Substitutions in a minibinder against a Bacillaceae sterol-binding domain-containing protein

The target was a sterol-binding domain-containing protein from Bacillaceae, with the sequence: MTSAIENYTIQEISKKTATLMNEQPGPIKELGITYQFTIIDEDYAFQMHFDHGVVTVHEELSYEPACTLFLSGKSFKKLLIGQLNGTAAYMMGKLKVNGSLVHAIKMEGLLRQYELGRYFEK

The starting binder had the sequence: MVEEKIEELDEEFEKIADKMFEVYDEFKKSGPSPEESEKFYEKFIEFLMKLRPEYKERKKEILKGEENQ

Structure prediction before any mutation:
């Protein structure tokens, strides 16, 4: 288990993820949606707003999200790098979802497609 | 140990979820219509909703077993 992602704040992770997706926009080119991530043990939340090949991060929570994911900071970090199966986390109560479960499942697939873990190994 | 039993339960459910995601990946590769996709997600979610209470119940039993030891 590469634990270098534990050296990053959630804010750093969200911005780096958006940067990486914007540099490789193929998988997000068809998306027109807003996800919210609420980090229940850190009093922090942000939105990822996807607009046809561009993603932006919004800490002011100004969009109406199609899907809000509620999870701990540890679970968020593991989910992002593919070390936590989001479907399993939902079954175990480590992940709660408000709104569209369909879009939550699609978000997990998107994260797996990007293979983000290699960008947090240092 | 209770912690080890919980880890074994978590691993069991993670394996189930991994298999579900394998099915999801194969489904996506099949090029489904919007209607086929909608039906797939409904069944996928229905299955998830059956598994959550099963996990919760089994974890509760493991934790209660701690009181007897």

All structures and effects on binding described here were estimates computed by a structure prediction model, and none was measured.

The first mutant carried methionine in place of Tyr41, which lay in the binder's second helix against the target's Val102, Ile105 and Lys106. Predicted affinity was essentially unchanged, and the starting design remained the current lead. Methionine kept Val102 and Ile105 but lost Lys106, suggesting that a flexible nonpolar chain could do much of the ring's work.

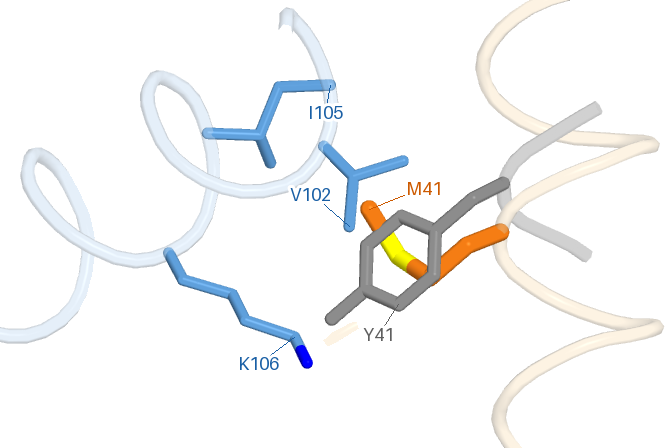
Methionine in place of Tyr41 near the target's Val102, Ile105 and Lys106, with the old side chain gray, the new one orange and target residues blue. Only one of the repeated predictions is pictured each time, with dashes for its possible hydrogen bonds; the description keeps to bonds found in a majority of the models.

One helical turn along, isoleucine was tried in place of Phe44, which rested on the target's Ile105. For this mutant, the modelled interface was weaker. Ile44 made no steady contact with the target, and neighboring contacts shifted. The shorter, branched side chain probably could not span the gap that the ring had filled.

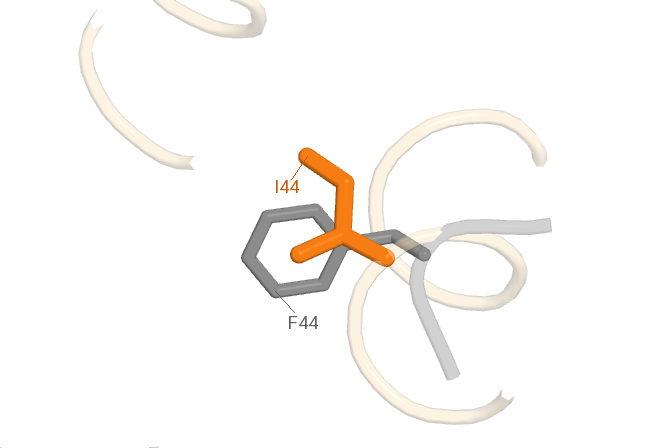
Isoleucine in place of Phe44, with the old binder laid onto the new pose.

Another mutant combined leucine in place of Phe13, proline in place of Ile45 and lysine in place of Arg52. Phe13, in the first helix, had touched the target's Met91, and Ile45 its Leu101 and Ile105. Arg52 had lain against Tyr90 and Met91, hydrogen bonding to the Tyr90 backbone. This binder was predicted to be far weaker than the current lead. It could not be placed reliably on the target. Proline, which disrupts helices, was a plausible cause, though it was not tested alone.

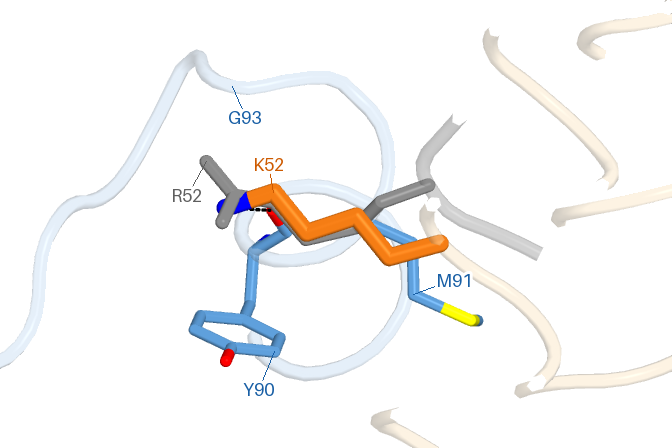
Lysine in place of Arg52, with the target's Tyr90, Met91 and Gly93.

Aspartate in place of Tyr24, methionine in place of Phe44 and tyrosine in place of Ile45 altered residues that all touched the target's Ile105, with Ile45 also meeting Leu101. The mutant was dropped, as it was predicted to bind worse. Met44 retained Ile105, but Asp24 only grazed Gly109, and Tyr45 lay against Leu101 and Val102. Thinner cover over the nonpolar Ile105 may have contributed.

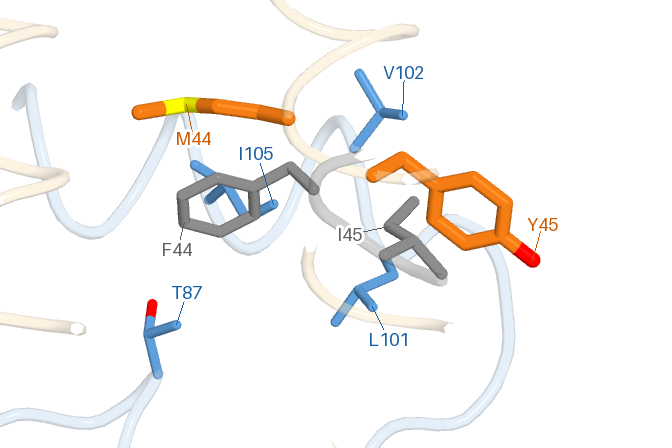
Tyrosine in place of Ile45 and methionine in place of Phe44, with the target's Thr87, Leu101, Val102 and Ile105.

Leucine in place of Met20, methionine in place of Ile45 and leucine in place of Met49 came next. The old residues had touched, respectively, the target's Thr87, its Leu101 and Ile105, and its Tyr90. Predicted binding deteriorated. Both leucines scarcely reached their partners, Met45 exchanged Ile105 for Val102, and the binder's Tyr41 also lost Ile105. The substitutions preserved nonpolar character but apparently loosened the fit.

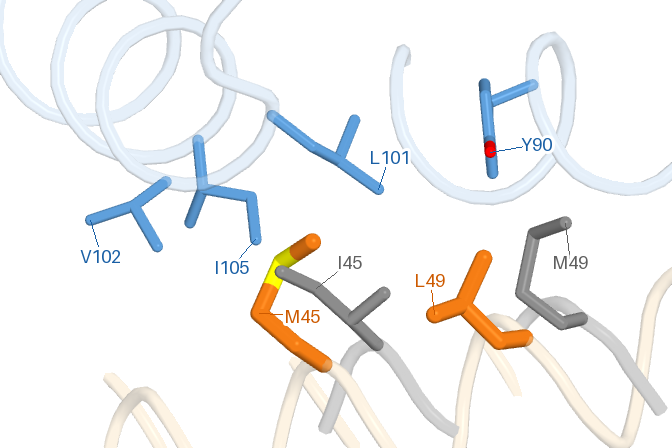
Methionine in place of Ile45 and leucine in place of Met49, with the target's Tyr90, Leu101, Val102 and Ile105.

A further mutant had lysine in place of Glu14, tyrosine in place of Arg52 and isoleucine in place of Tyr55. Glu14 and Tyr55 had flanked the target's Met92, while Arg52 had met Tyr90 and Met91. Against the current lead, it was predicted to bind far worse. No dependable arrangement of the complex emerged. Disturbing several partners of this short stretch of target helix may have been too much, but the effects could not be separated.

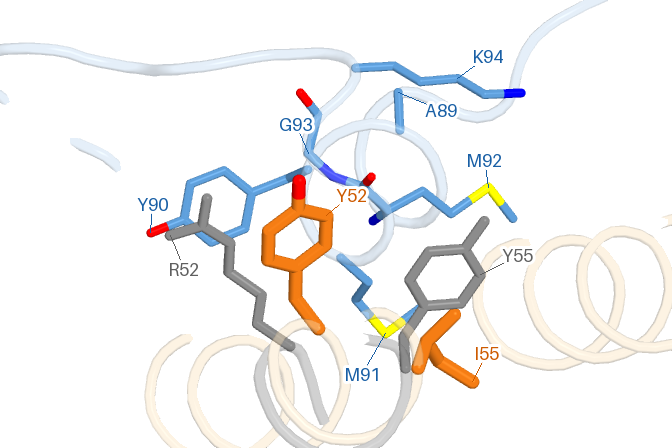
Tyrosine in place of Arg52 and isoleucine in place of Tyr55, laid onto the earlier design's pose near the target's Tyr90, Met91, Met92 and Lys94.

Phenylalanine in place of Glu14 was then examined alone, at the same contact with the target's Met92. Predicted affinity was reduced. The ring kept Met92 and added Ala88, while the binder's Phe21 lost Gly109. The contacts did not clearly explain the decline, but extra nonpolar bulk here evidently brought no benefit.

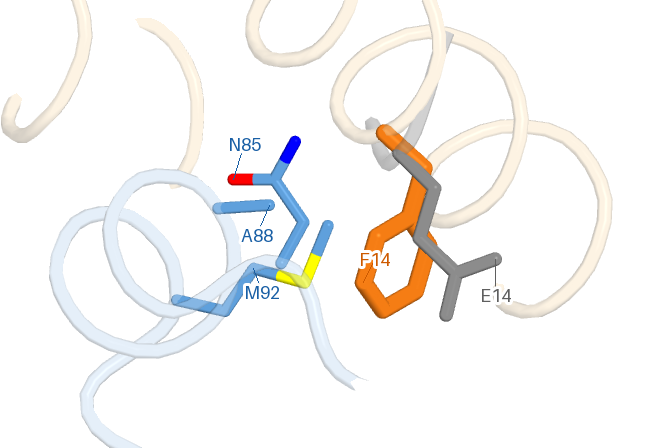
Phenylalanine in place of Glu14, with the target's Asn85, Ala88 and Met92.

Leucine in place of Ala17, which sat against the target's Thr87 and Ala88, was combined with leucine in place of Phe44 and lysine in place of Arg52, the partners of Ile105 and of Tyr90 and Met91, respectively. The interface was predicted to be weaker. Leu17 additionally reached Met91 and Leu44 kept Ile105, but Lys52 retained only Met91. The binder's Phe21, Tyr41 and Leu48 also lost contacts, as might happen if a larger residue at position 17 wedged the surfaces apart.

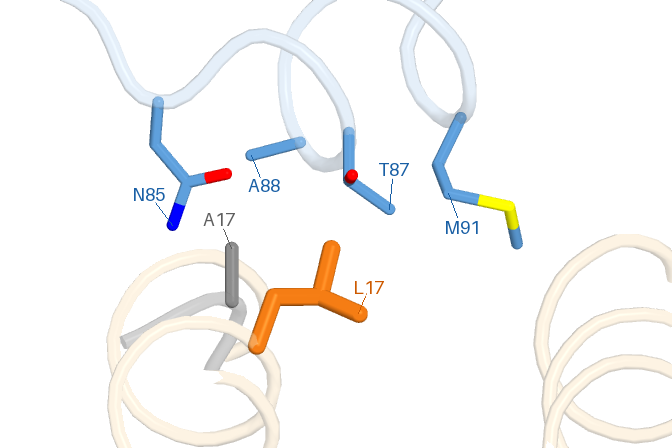
Leucine in place of Ala17, with the target's Asn85, Thr87, Ala88 and Met91.

The next mutant carried asparagine in place of Ala17, histidine in place of Asp18 and leucine in place of Tyr41. Ala17 had touched the target's Thr87 and Ala88, Asp18 had hydrogen bonded to Asn85 in a loop, and Tyr41 had covered Val102, Ile105 and Lys106. This binder was a far weaker predicted hit than the current lead. Its position on the target was uncertain. Crowding at position 17 and loss of the hydrogen bond were both possible causes.

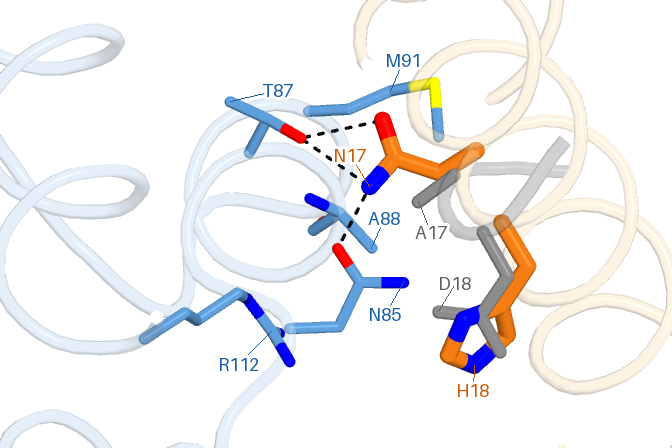
Asparagine in place of Ala17 and histidine in place of Asp18, with the target's Asn85, Thr87, Ala88 and Arg112.

Phenylalanine was introduced in place of Leu48, which lay midway along the second helix against the target's Tyr90 and Met91. The mutant was set aside, with far worse predicted binding. This single substitution left the model unable to settle on a complex, suggesting that the site could not accommodate a rigid aromatic ring.

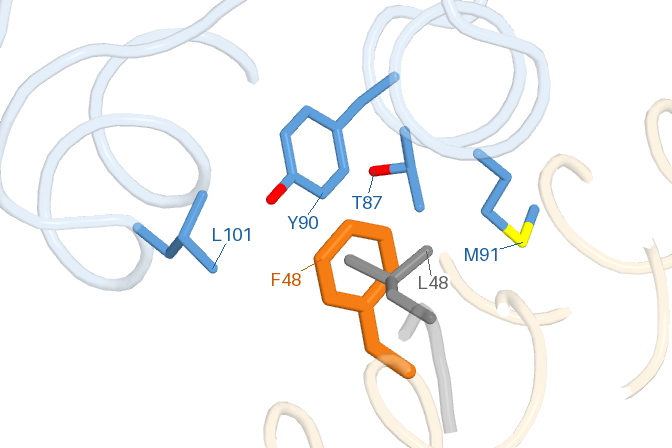
Phenylalanine in place of Leu48, with the target's Thr87, Tyr90, Met91 and Leu101.

Valine in place of Phe13, phenylalanine in place of Tyr41 and isoleucine in place of Phe44 were tested together. Phe13 had touched the target's Met91, Tyr41 its Val102, Ile105 and Lys106, and Phe44 its Ile105. Predicted binding deteriorated sharply. No trustworthy placement was found. Ile44 had already been unfavorable alone, and shrinking Phe13 probably removed further nonpolar support.

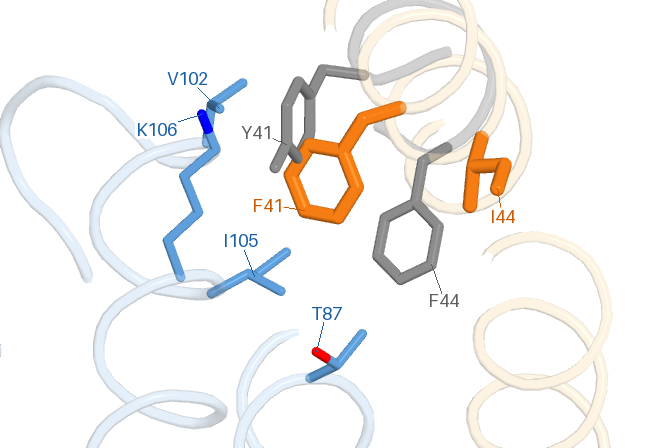
Phenylalanine in place of Tyr41 and isoleucine in place of Phe44, with the target's Thr87, Val102, Ile105 and Lys106.

Tryptophan was tried in place of Phe21, a first-helix residue lying across the target's Glu108, Gly109 and Arg112. Compared with the current lead, this mutant was predicted to bind better, and it took over that role. Trp21 kept those partners, reached Ile105 and hydrogen bonded to Thr87. The binder's Asp25 gained a salt bridge to Arg112, although Tyr24 and Met49 loosened their contacts. The indole probably suited the site because its broad face could occupy the room over glycine while its NH served as a hydrogen bond donor.

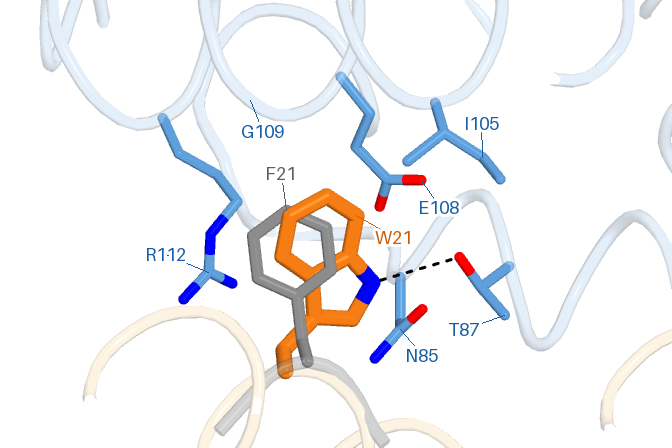
Tryptophan in place of Phe21, with the target's Thr87, Ile105, Glu108, Gly109 and Arg112.

With Trp21 carried forward, phenylalanine was put in place of Tyr55, which now touched the target's Met91 and Met92. Predicted affinity fell. Phe55 touched the same methionines, so the contacts did not explain why removing the hydroxyl mattered.

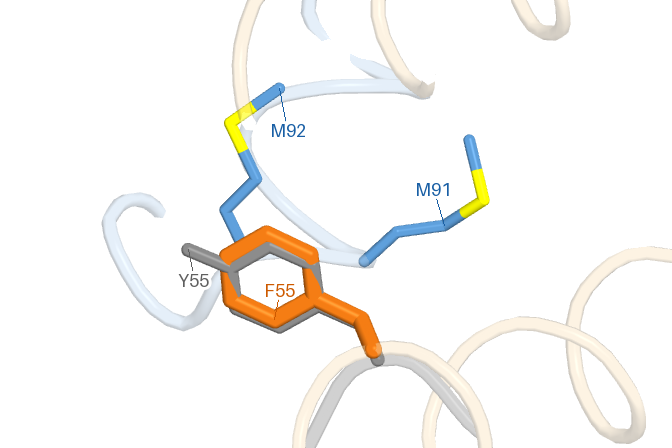
Phenylalanine in place of Tyr55, with the target's Met91 and Met92.

Another mutant had glutamate in place of Asp18, isoleucine in place of Tyr24 and valine in place of Ile45. Asp18 had hydrogen bonded to the target's Asn85, Tyr24 had skimmed Ile105 and Gly109, and Ile45 had met Leu101, Val102 and Ile105. The interface was predicted to hold about as well as before, and the current lead stood. Glu18 kept its hydrogen bond and formed a salt bridge to Arg112, Ile24 skimmed Ile105, and Val45 kept Leu101 and Val102. The binder's Leu48 gained Thr87 and Leu101, but its Asp10 and Asp25 lost salt bridges to Lys94 and Arg112. Gains and losses apparently balanced.

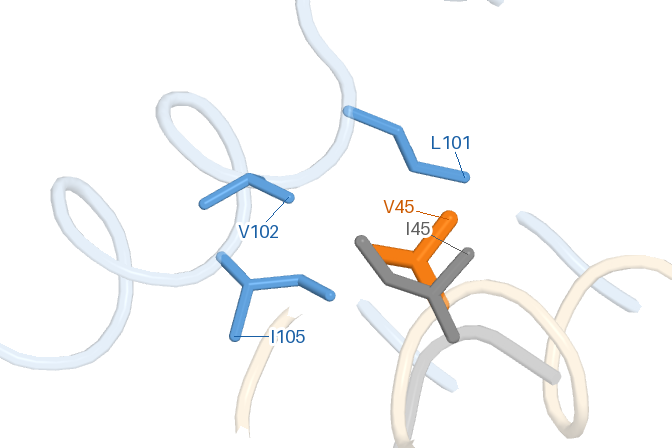
Valine in place of Ile45, with the target's Leu101, Val102 and Ile105.

Lysine in place of Trp21 was combined with valine in place of Met49 and phenylalanine in place of Tyr55. Trp21 had spanned the target's surface from Thr87 to Arg112, Met49 had brushed Tyr90 and Leu101, and Tyr55 had met Met91 and Met92. This binder was predicted to be far weaker than the current lead. Lys21 touched only Arg112, bringing like charges together, while Val49 remained marginal and Phe55 lost Met91. Repulsion and loss of the indole probably compounded the cost already seen for Phe55.

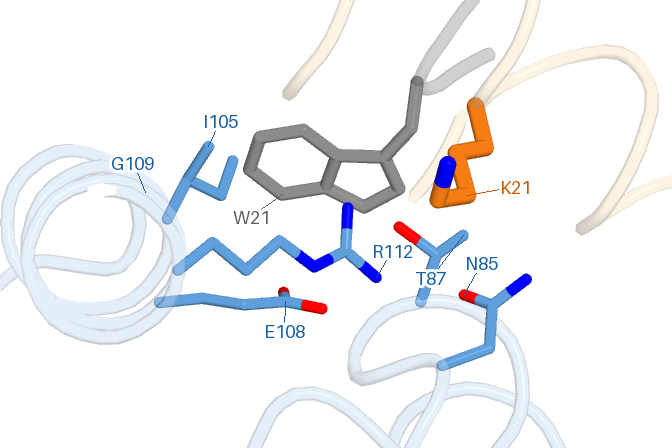
Lysine in place of Trp21, with the target's Thr87, Ile105, Glu108, Gly109 and Arg112.

Serine was tried in place of Glu14, beside the target's Met92. The mutant offered neither gain nor loss in predicted binding and was not carried forward. Ser14 came only lightly against Asn85, Ala88 and Met92, and the binder's Leu48 gained Thr87. The glutamate's contact therefore seemed dispensable, even though phenylalanine had been a poor substitute.

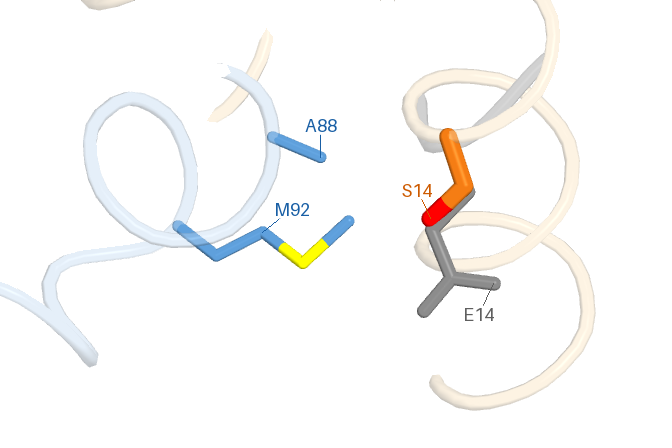
Serine in place of Glu14, with the target's Ala88 and Met92.

Tyrosine in place of Trp21, valine in place of Ile45 and tryptophan in place of Leu48 followed. Trp21 had hydrogen bonded to the target's Thr87 and covered the helix around Gly109, Ile45 had touched Leu101, Val102 and Ile105, and Leu48 had met Tyr90 and Met91. Predicted binding deteriorated greatly. The complex could not be modelled with any assurance. Val45 had been tolerated in another combination, so suspicion fell on the other substitutions.

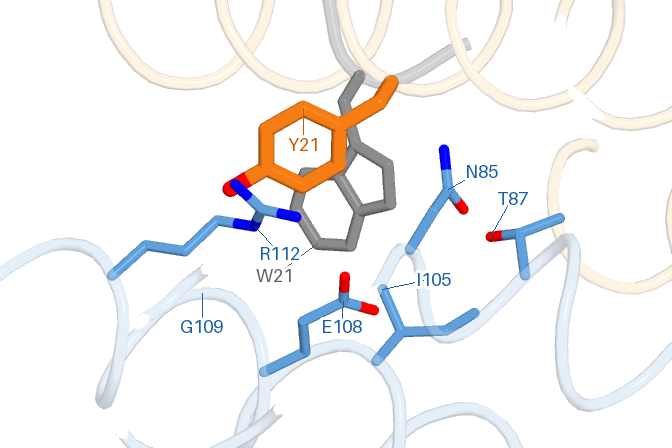
Tyrosine in place of Trp21, with the target's Thr87, Ile105, Glu108, Gly109 and Arg112.

Tryptophan in place of Leu48, the neighbor of the target's Tyr90 and Met91, was then tested alone. Relative to the current lead, it was predicted to bind far worse. Trp48 kept Met91 but exchanged Tyr90 for Thr87, and the binder's Ala17 and Met20 lost Thr87. New contacts elsewhere did not compensate. As with phenylalanine, the ring was probably too bulky for this site, and this substitution could have accounted for the preceding result.

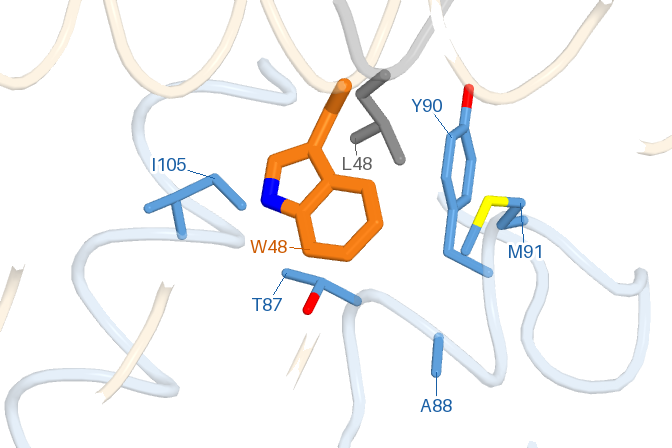
Tryptophan in place of Leu48, with the target's Thr87, Ala88, Tyr90, Met91 and Ile105.

Alanine in place of Ile45, glutamate in place of Met49 and lysine in place of Arg52 altered successive turns of the second helix. Ile45 had touched the target's Leu101, Val102 and Ile105, Met49 had brushed Tyr90 and Leu101, and Arg52 had met Tyr90 and Met91, bonding to the Tyr90 backbone. Predicted affinity improved, and this mutant became the current lead. Ala45 kept only Leu101, Glu49 hydrogen bonded to Tyr90 and rested on Leu101, and Lys52 kept both partners without the backbone bond. The binder's Leu48 gained Thr87 and Leu101, and its Glu38 formed a salt bridge to Lys106, while Asp25 lost Arg112. A smaller residue at position 45 may have let the helix settle closer as glutamate added a polar anchor, but no substitution could be credited individually.

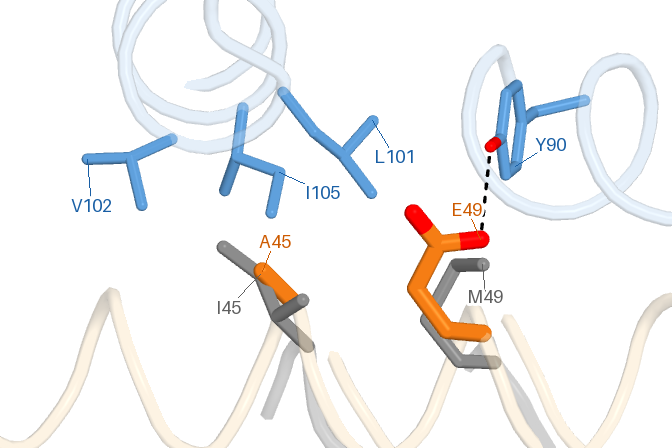
Alanine in place of Ile45 and glutamate in place of Met49, with the target's Tyr90, Leu101, Val102 and Ile105.

The best design overall thus carried Trp21, Ala45, Glu49 and Lys52. It had a confidently modelled interface and was predicted to bind far better than the starting design.

Its sequence was: MVEEKIEELDEEFEKIADKMWEVYDEFKKSGPSPEESEKFYEKFAEFLEKLKPEYKERKKEILKGEENQ

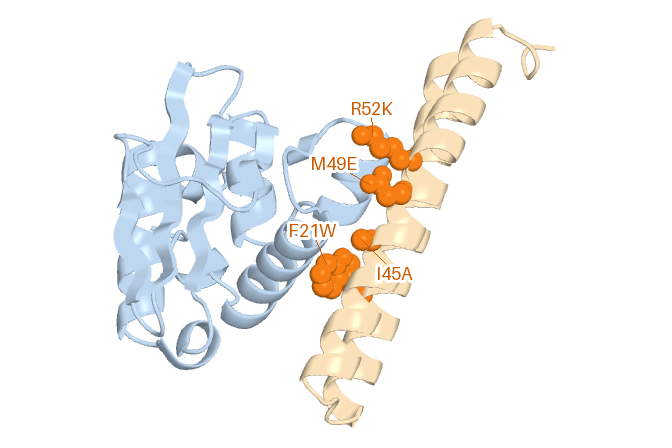
The whole final complex, with the target pale blue, the binder pale orange and the side chains that differ from the start as orange spheres.

The predictions favored a binder whose two helices closely covered the target's nonpolar Tyr90, Met91, Met92, Leu101 and Ile105. The clearest preferences on the binder came from single substitutions: tryptophan at position 21, lying over Gly109 and bonding to Thr87; leucine at 48, fitted among Thr87, Tyr90, Met91, Leu101 and Ile105; phenylalanine at 44, reaching Ile105; and tyrosine at 55, beside the methionines. Positions 14 and 41 were more forgiving, accepting serine and methionine, respectively.

Combined substitutions gave less certain support for keeping Phe13 against Met91, Met20 against Thr87, a small residue at 17 and an acidic one at 18 to bond with Asn85. Ala45, Glu49 and Lys52 were favored as a set, accompanied by the salt bridge from Glu38 to the target's Lys106. The predictions argued against aromatic rings at 14 and 48, isoleucine at 44 and, more tentatively, proline within the second helix or a positive charge at 21 beside the target's Arg112.